# Fitting a minibinder to a Mor transcription activator domain

A protein surface that mixes greasy side chains with charged ones poses an awkward problem for a binder. Covering a leucine is usually favorable, but covering the arginine beside it can strip away water that the binder must replace with polar groups of its own. The target here, a Mor transcription activator domain-containing protein (possibly just one domain of it), presents such a mixture on a largely helical site.

Target sequence: MELSDETLQQIREMAAALLPPAEIAILISLPAGERSYFCDICRNHHHSPIYEAYHQGRLQTKFELRKTVIKLAKAGSPAAEPLADKYMKEQIIND

The starting minibinder, with 83 residues and three helices: SMSVADLFFAAADAADAKLEEIEARAGRDPGAEDDLERLAEAFIGAVEIFEFIEENDGELLENGDDEEAKEELRELLEEIRRI

The two are predicted to dock like this:
Amino acid sequence: MELSDETLQQIREMAAALLPPAEIAILISLPAGERSYFCDICRNHHHSPIYEAYHQGRLQTKFELRKTVIKLAKAGSPAAEPLADKYMKEQIIND
Amino acid sequence: SMSVADLFFAAADAADAKLEEIEARAGRDPGAEDDLERLAEAFIGAVEIFEFIEENDGELLENGDDEEAKEELRELLEEIRRI
């Protein structure tokens, strides 16, 4: 399945809005018979531009939230410290 | 209307702006420390909504849960702005 660069950008934006692949398939007007294959690509076809667009969108929102939690913890918030520590430990482990 | 992600970005932007305001009055406003904690608690509420959505991917639209999440995020955004 090959989609235009314009459609790939729409997929990134919809994934950043946290829409699941099944809804994205509907919103980009895929024929009903192609929607299951699209969802499979989003989740399992690691080298597809579709997989990359979907996951780029999902990661964008996640990173914005993490940045703000870390800022709040650095400003001295006890409420934010445990979550910020969790994020920093995940970064060390995954490096 | 705003997407869930638009609301998350708005909450992060509002929290960043409010944090700068609180830090600018730290040391001269005795309420600044309490305001920082209120801000952090409100924003962590938004993070919890994000984590709920991540854990329940694929089910959010079937039960209208995205509209409930949006309403909760709007309330948190307003709370942040009121600090």

Each design adds substitutions to the current lead, the best design so far, and is compared with it. All structures and outcomes are computed rather than measured, so effects on binding are at best a prediction model's reasonable guesses.

## D66E and R82E

With D66E and R82E, the design is about level with the start by the score. Both positions lie in the binder's third helix and have no stable contact with the target before or after, which may be why even a charge reversal matters little. The start remains the current lead.

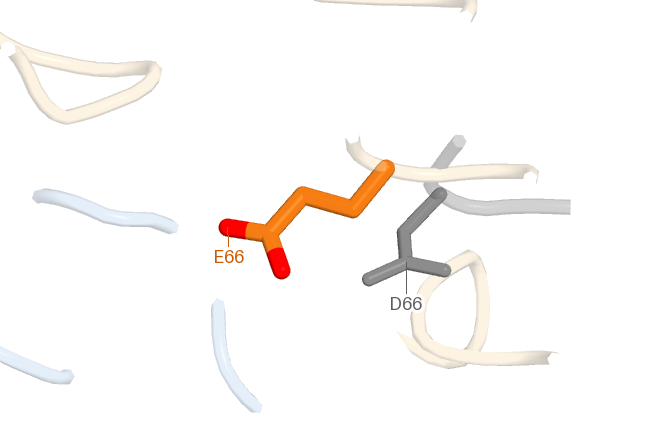
D66E, with no target residue near enough to draw; close-ups show the old side chain in gray, the new one in orange and target residues in blue. Here and below, any dashes link polar atoms that lie close in one sampled model; the text goes by what most predictions agree on, which may be fewer bonds.

## S3T, E37P and E51L

Combining S3T, E37P and E51L gives a far inferior design that cannot be placed confidently on the target. In the lead, binder Glu37 hydrogen-bonds to target Ser77 and the Ala79 backbone and rests against Pro78, while binder Ser3 and Glu51 only graze the surface. Proline cannot make those bonds and may distort helix 2, making it the likeliest culprit.

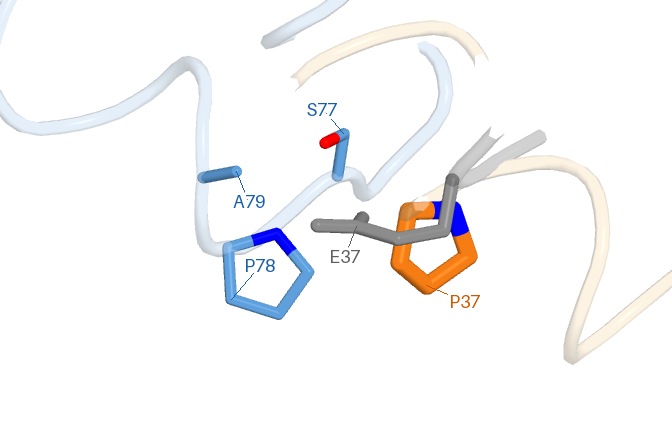
E37P with target Ser77, Pro78 and Ala79.

## A5L and F50G

The pair A5L and F50G is far inferior by the score. Binder Phe50, in helix 2, normally lies against target Leu18, Thr61, Lys62 and Leu65. The binder now adopts a different pose, where Gly50 only brushes target Thr68 and Leu5 loses alanine's contact with target Ala17. Removing the ring plausibly leaves a large gap, though the bulkier leucine could contribute.

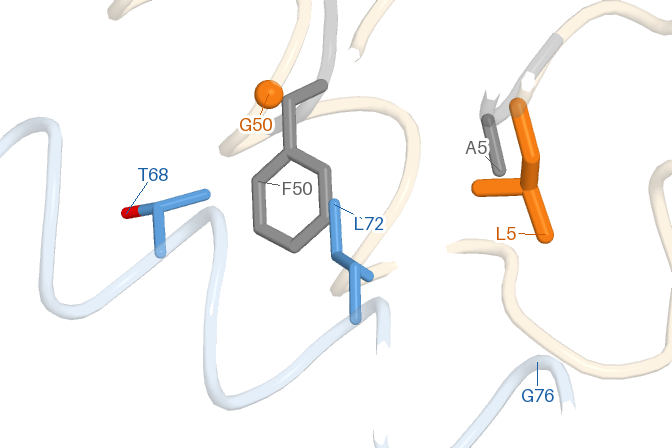
F50G and A5L with target Thr68, Leu72 and Gly76, the old binder overlaid on the new pose.

## A40E, F43T and F50W

Together, A40E, F43T and F50W are far inferior, and no reliable pose emerges. In the lead, binder Phe43 covers target Leu65, Thr68, Val69 and Leu72, and binder Ala40 sits at the edge of that mostly hydrophobic patch. Threonine would cover less of it, glutamate would bring a charge alongside, and tryptophan might crowd Phe50's site. Any of these could be responsible.

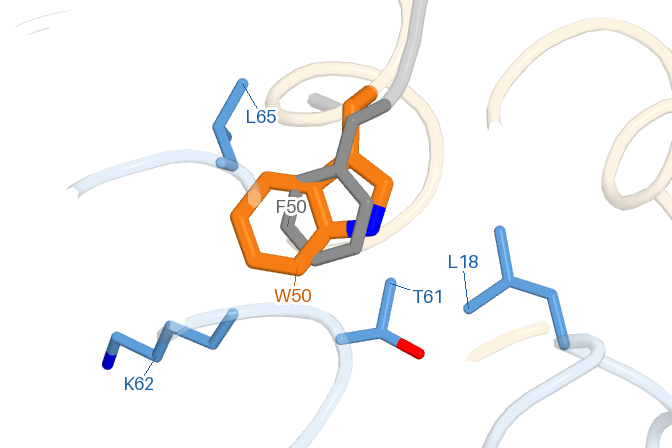
F50W with target Leu18, Thr61, Lys62 and Leu65.

## A5E, A40F and F43W

A design carrying A5E, A40F and F43W is also far inferior, with its placement uncertain. Binder positions 40 and 43 are about one helical turn apart and both face target Leu72, so enlarging them together may overfill the space. Binder Glu5 also puts a charge where a methyl group meets target Ala17 in the lead.

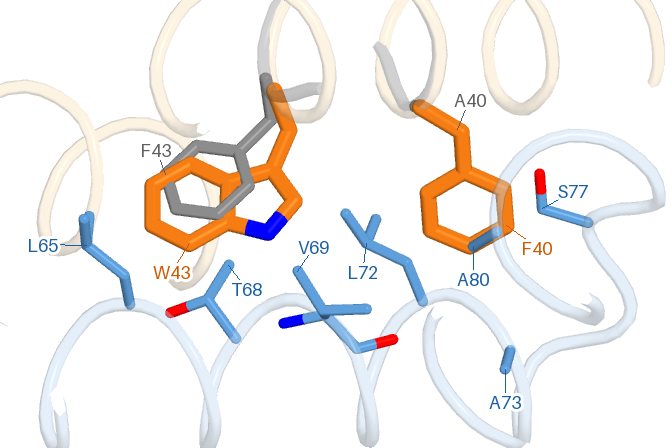
F43W and A40F overlaid on the earlier pose, with target residues including Leu65, Val69, Leu72 and Ala80.

## A12L and E54I

By the score, A12L with E54I is inferior. Binder Leu12 reaches target Thr68 more fully than alanine does, but Ile54 can only lean against target Arg58, where glutamate forms a salt bridge. Binder Phe8, Phe9 and Phe43 also lose some packing. The added hydrophobic contact apparently fails to repay these losses.

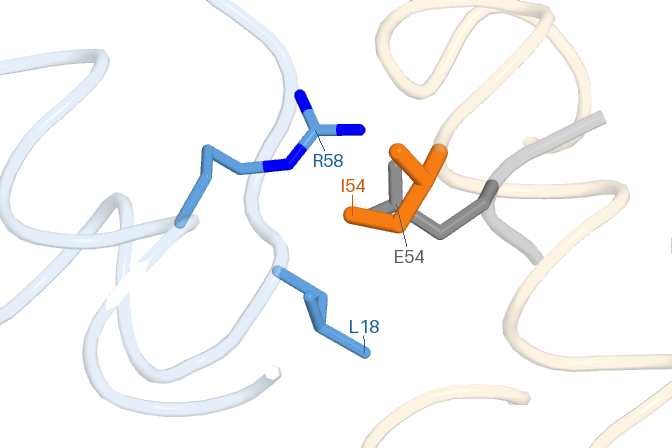
E54I with target Leu18 and Arg58.

## A5G and L39E

Substituting A5G and L39E leaves the design far inferior. Binder Gly5 gives up the contact with target Ala17, and Glu39 makes no lasting contact where leucine meets target Leu72. Binder Leu36 also slips off target Ala75 and Gly76. A carboxylate is a poor partner for leucine, and glycine tends to loosen helices, so both substitutions may hurt.

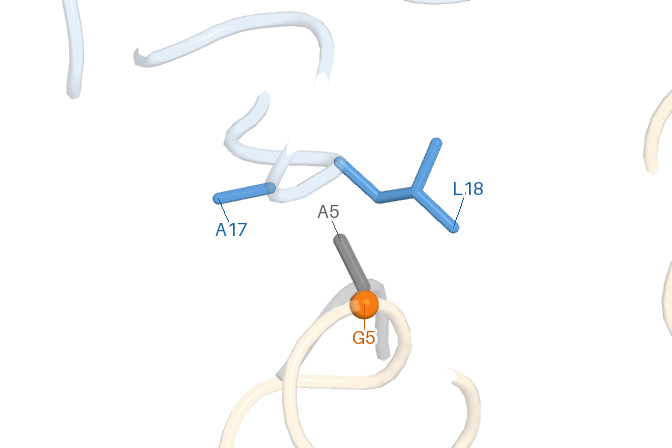
A5G with target Ala17 and Leu18, the old binder overlaid on the new pose.

## F9N, I44N and F50Y

The combination of F9N, I44N and F50Y proves far inferior by the score. Binder Tyr50 keeps phenylalanine's packing partners, which points suspicion toward the asparagines. Binder Asn9 loses the ring's contacts with target Gln60, Thr61 and Glu64. Binder Asn44 trades packing against target Ala79 and Ala80 for a hydrogen bond to the Ala79 backbone, perhaps a poor exchange on so nonpolar a surface.

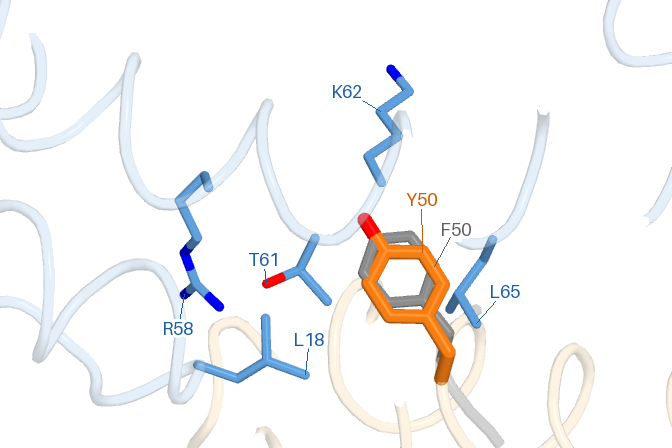
F50Y with target Leu18, Arg58, Thr61, Lys62 and Leu65.

## L19D and L36T

L19D and L36T yield an inferior design. Binder Asp19, in helix 1, stays against target Lys71 and Leu72 and even adds a salt bridge to the lysine. The shorter Thr36, however, scarcely reaches the target's Ala75 to Ser77 stretch, which leucine covers. The new charge pair seems insufficient to offset the loss of two leucines.

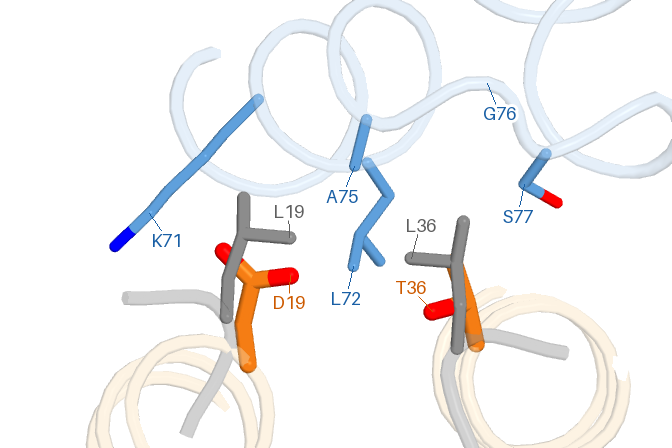
L19D and L36T with target Lys71, Leu72, Ala75, Gly76 and Ser77.

## F50M and D57Q

The score is roughly unchanged by F50M and D57Q. Binder Met50 leaves the ring's usual partners for target Ala17, while Gln57 exchanges salt bridges with target Arg43 and Arg58 for contact with Pro20. Helix 1 contacts rearrange too. A large, flexible hydrophobic residue thus appears tolerable at position 50, but the start stays the current lead.

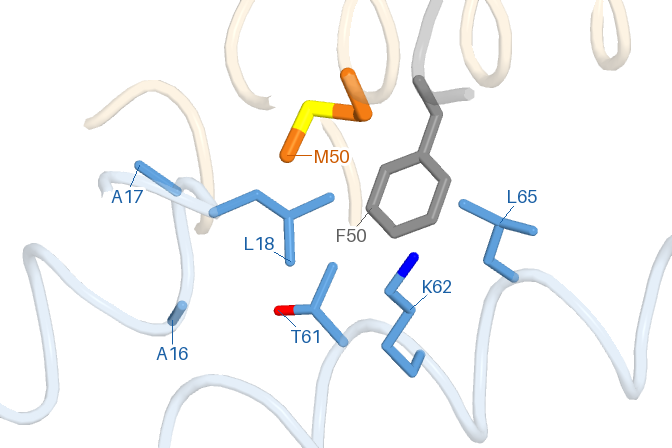
F50M with target Ala16, Ala17, Leu18, Thr61, Lys62 and Leu65.

## F8L, F9Y and N63P

With F8L, F9Y and N63P, the design is superior by the score. Binder Tyr9 keeps a ring against target Thr61 and Glu64 and adds a hydrogen bond to Thr61, chemistry that suits a partly polar surface. Binder Leu8 retains only target Leu65 among phenylalanine's partners, and Pro63, in helix 3, makes no stable contact. Binder Glu59 gains a salt bridge to target Arg43, while binder Asp57 loses its bridge to Arg58.

The tyrosine is an appealing explanation, but it is not tested alone. All three substitutions carry forward in the new current lead.

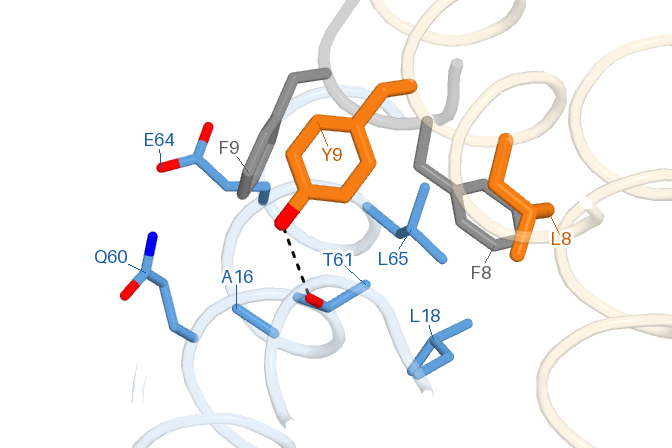
F9Y and F8L with target Ala16, Leu18, Gln60, Thr61, Glu64 and Leu65.

## F50V, E54Y and E59L

Against this lead, F50V, E54Y and E59L are far inferior. Binder Val50 still meets target Leu18 and Leu65 but no longer reaches Thr61 or Lys62. Binder Tyr54 lies against target Leu18 and Arg58 and hydrogen-bonds to the arginine's backbone, and Leu59 keeps contact with target Pro20. Yet the salt bridges to target Arg58 and Arg43 are gone, probably compounding the reduced packing at position 50.

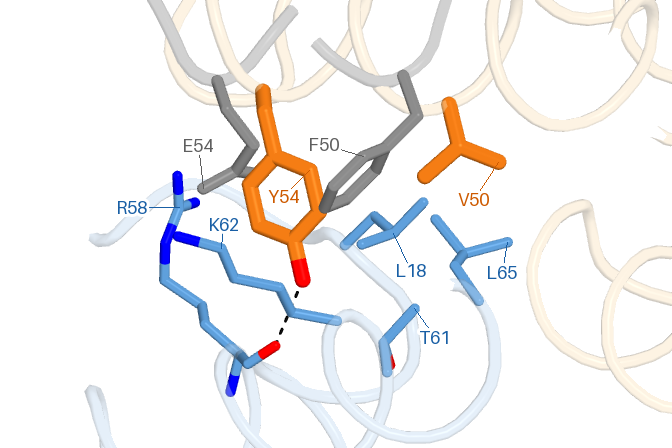
F50V and E54Y with target Leu18, Arg58, Thr61, Lys62 and Leu65.

## E23L, F43M and E59Q

Introducing E23L, F43M and E59Q makes the design inferior. Binder Met43 holds target Thr68 and Leu72 but lets go of Leu65 and Val69, suggesting that a slender chain cannot span this patch as a ring does. Neutral Gln59 loses the salt bridge to target Arg43, while binder position 23 only skims target Ala75 either way.

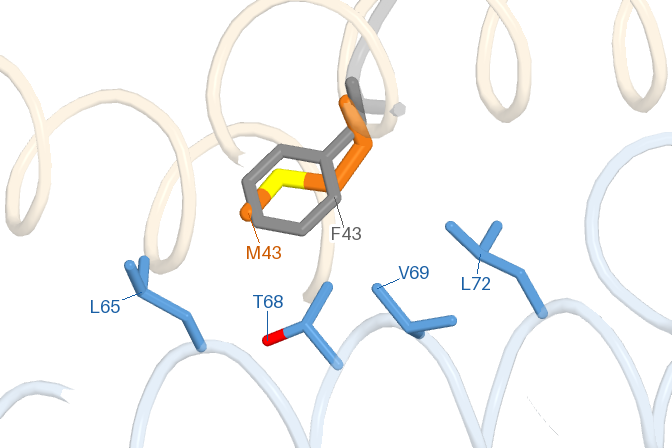
F43M with target Leu65, Thr68, Val69 and Leu72.

## D16Y and E54Q

D16Y and E54Q come out far inferior by the score. Binder Asp16 hydrogen-bonds to target Thr68 and pairs with the charge of Lys71, whereas tyrosine merely rests against both. Binder Gln54 loses the salt bridge to target Arg58, and Leu8 comes off target Leu65. Removing acids that face positive charges is a likely cause.

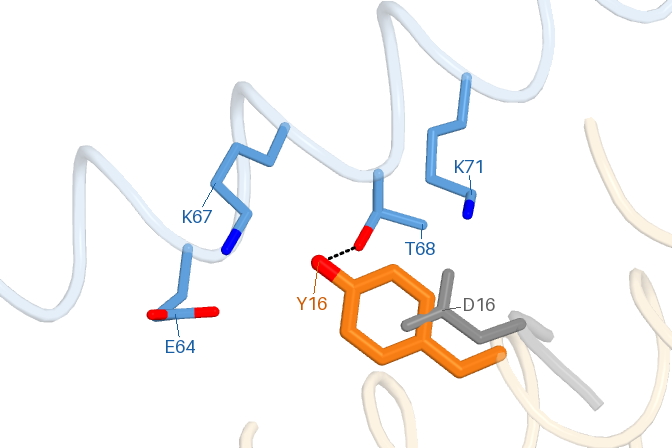
D16Y with target Glu64, Lys67, Thr68 and Lys71.

## Y9Q, A12V and D16N

The design with Y9Q, A12V and D16N is inferior to the current lead. Binder Gln9 loses the packing and hydrogen bond at target Thr61. Binder Asn16 hydrogen-bonds to target Thr68 and Lys71 but lacks the charge for a salt bridge. Binder Val12 gains contact with target Glu64 and Leu65, possibly a partial compensation, although binder Leu8 loses Leu65.

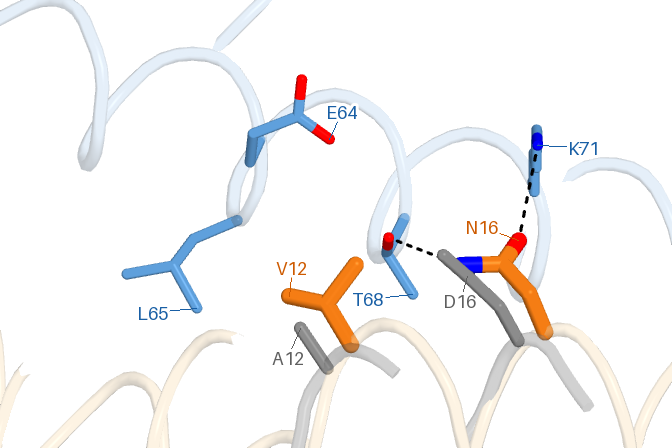
D16N and A12V with target Glu64, Leu65, Thr68 and Lys71.

## L19I, L36N and F43N

After L19I, L36N and F43N, the score is far inferior. The pose shifts, binder Ile19 and Asn36 have no consistent partners, and Asn43 only grazes target Leu72. Binder positions 5, 8 and 9 lose contacts as well. Small polar amides presumably cannot replace the hydrophobic cover over the target from Leu65 to Ser77.

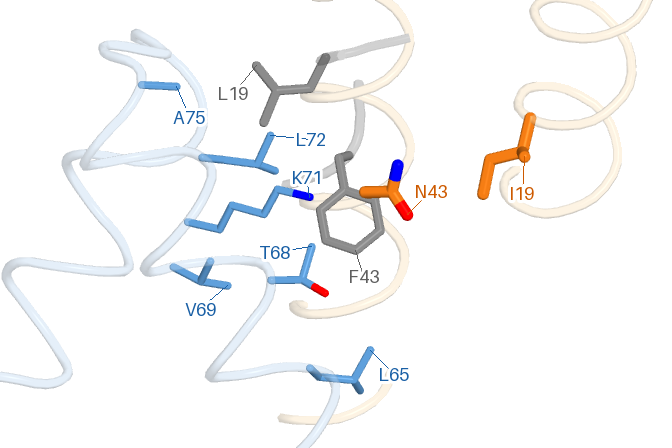
F43N and L19I with target Leu65, Thr68, Val69, Lys71, Leu72 and Ala75.

## Y9N and E41Y

Pairing Y9N with E41Y is inferior by the score. Binder Tyr41 gains packing against target Ala79, but binder Glu37 loses its own there. Meanwhile, Asn9 leaves target Thr61 and hardly reaches Glu64. This fits the other designs that replace the ring at position 9 with an amide.

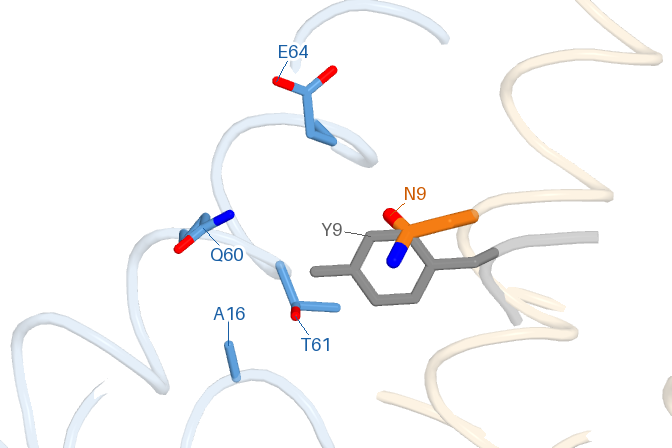
Y9N with target Ala16, Gln60, Thr61 and Glu64.

## E23K and D57G

E23K and D57G produce a superior design, and both carry forward in the new current lead. The contacts at these positions do not explain the gain. Binder Lys23 only skims target Ala75, as glutamate does, and loop position 57 has just glancing contacts before and after. Glycine may let the loop settle more comfortably, or the very acidic binder may benefit from less negative charge, but both ideas are speculative.

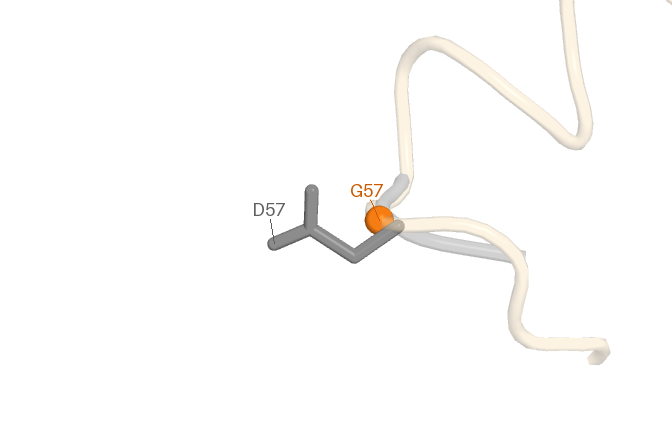
D57G, with no target residue near enough to draw.

## Y9Q and D16N

On this lead, Y9Q and D16N are far inferior by the score. Binder Gln9 again loses target Thr61, and Asn16 again offers hydrogen bonds to target Thr68 and Lys71 without a salt bridge. The drop is larger than when A12V accompanies the same pair. That hints at cushioning by valine, though the two comparisons use different leads.

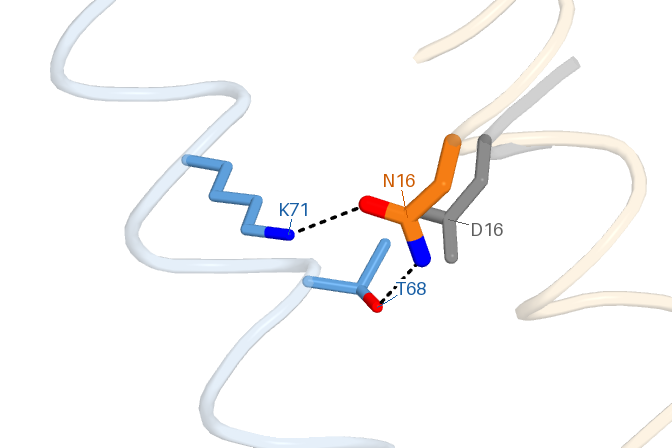
D16N with target Thr68 and Lys71.

## The resulting design

The best design overall: SMSVADLLYAAADAADAKLEEIKARAGRDPGAEDDLERLAEAFIGAVEIFEFIEENGGELLEPGDDEEAKEELRELLEEIRRI

It carries F8L, F9Y, E23K, D57G and N63P, is far superior to the start by the score, and has a confidently predicted interface. Helices 1 and 2 supply most of the contacts. The model also shows hydrogen bonds from binder Glu51 to target Tyr87 and from the backbone of binder Gly58 to target Arg58.

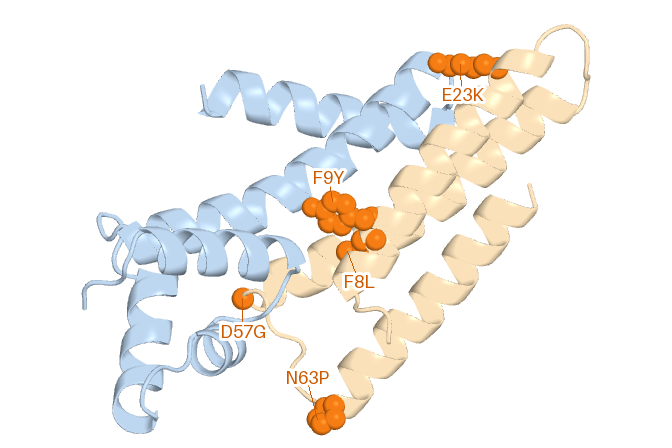
The final complex, with the target in pale blue, the binder in pale orange and side chains that differ from the start as orange spheres.

## What this target wants from a binder

The predictions favor a hydrophobic center with well-matched side chain sizes. Binder Phe43 spans target Leu65, Thr68, Val69 and Leu72, and every design replacing it is inferior. Binder position 50 suits a large hydrophobic residue, with phenylalanine covering target Leu18, Thr61, Lys62 and Leu65 and methionine tolerated in one design. Binder Leu19, Leu36, Leu39 and Ile44 extend the cover around target Leu72, Ala75 and Ala79, while positions 5 and 40 remain alanines.

Around that center, the predictions favor specific partners: an aromatic ring at binder position 9, with tyrosine able to hydrogen-bond to target Thr61, and acids at binder positions 16, 54 and 59 facing target Lys71, Arg58 and Arg43, respectively.

Because the substitutions come in groups, these preferences are inferences. Taken together, the predictions argue against making the hydrophobic positions small or polar, crowding the center with larger rings, putting proline at position 37, swapping the ring at position 9 for an amide, or neutralizing the acids at 16, 54 and 59.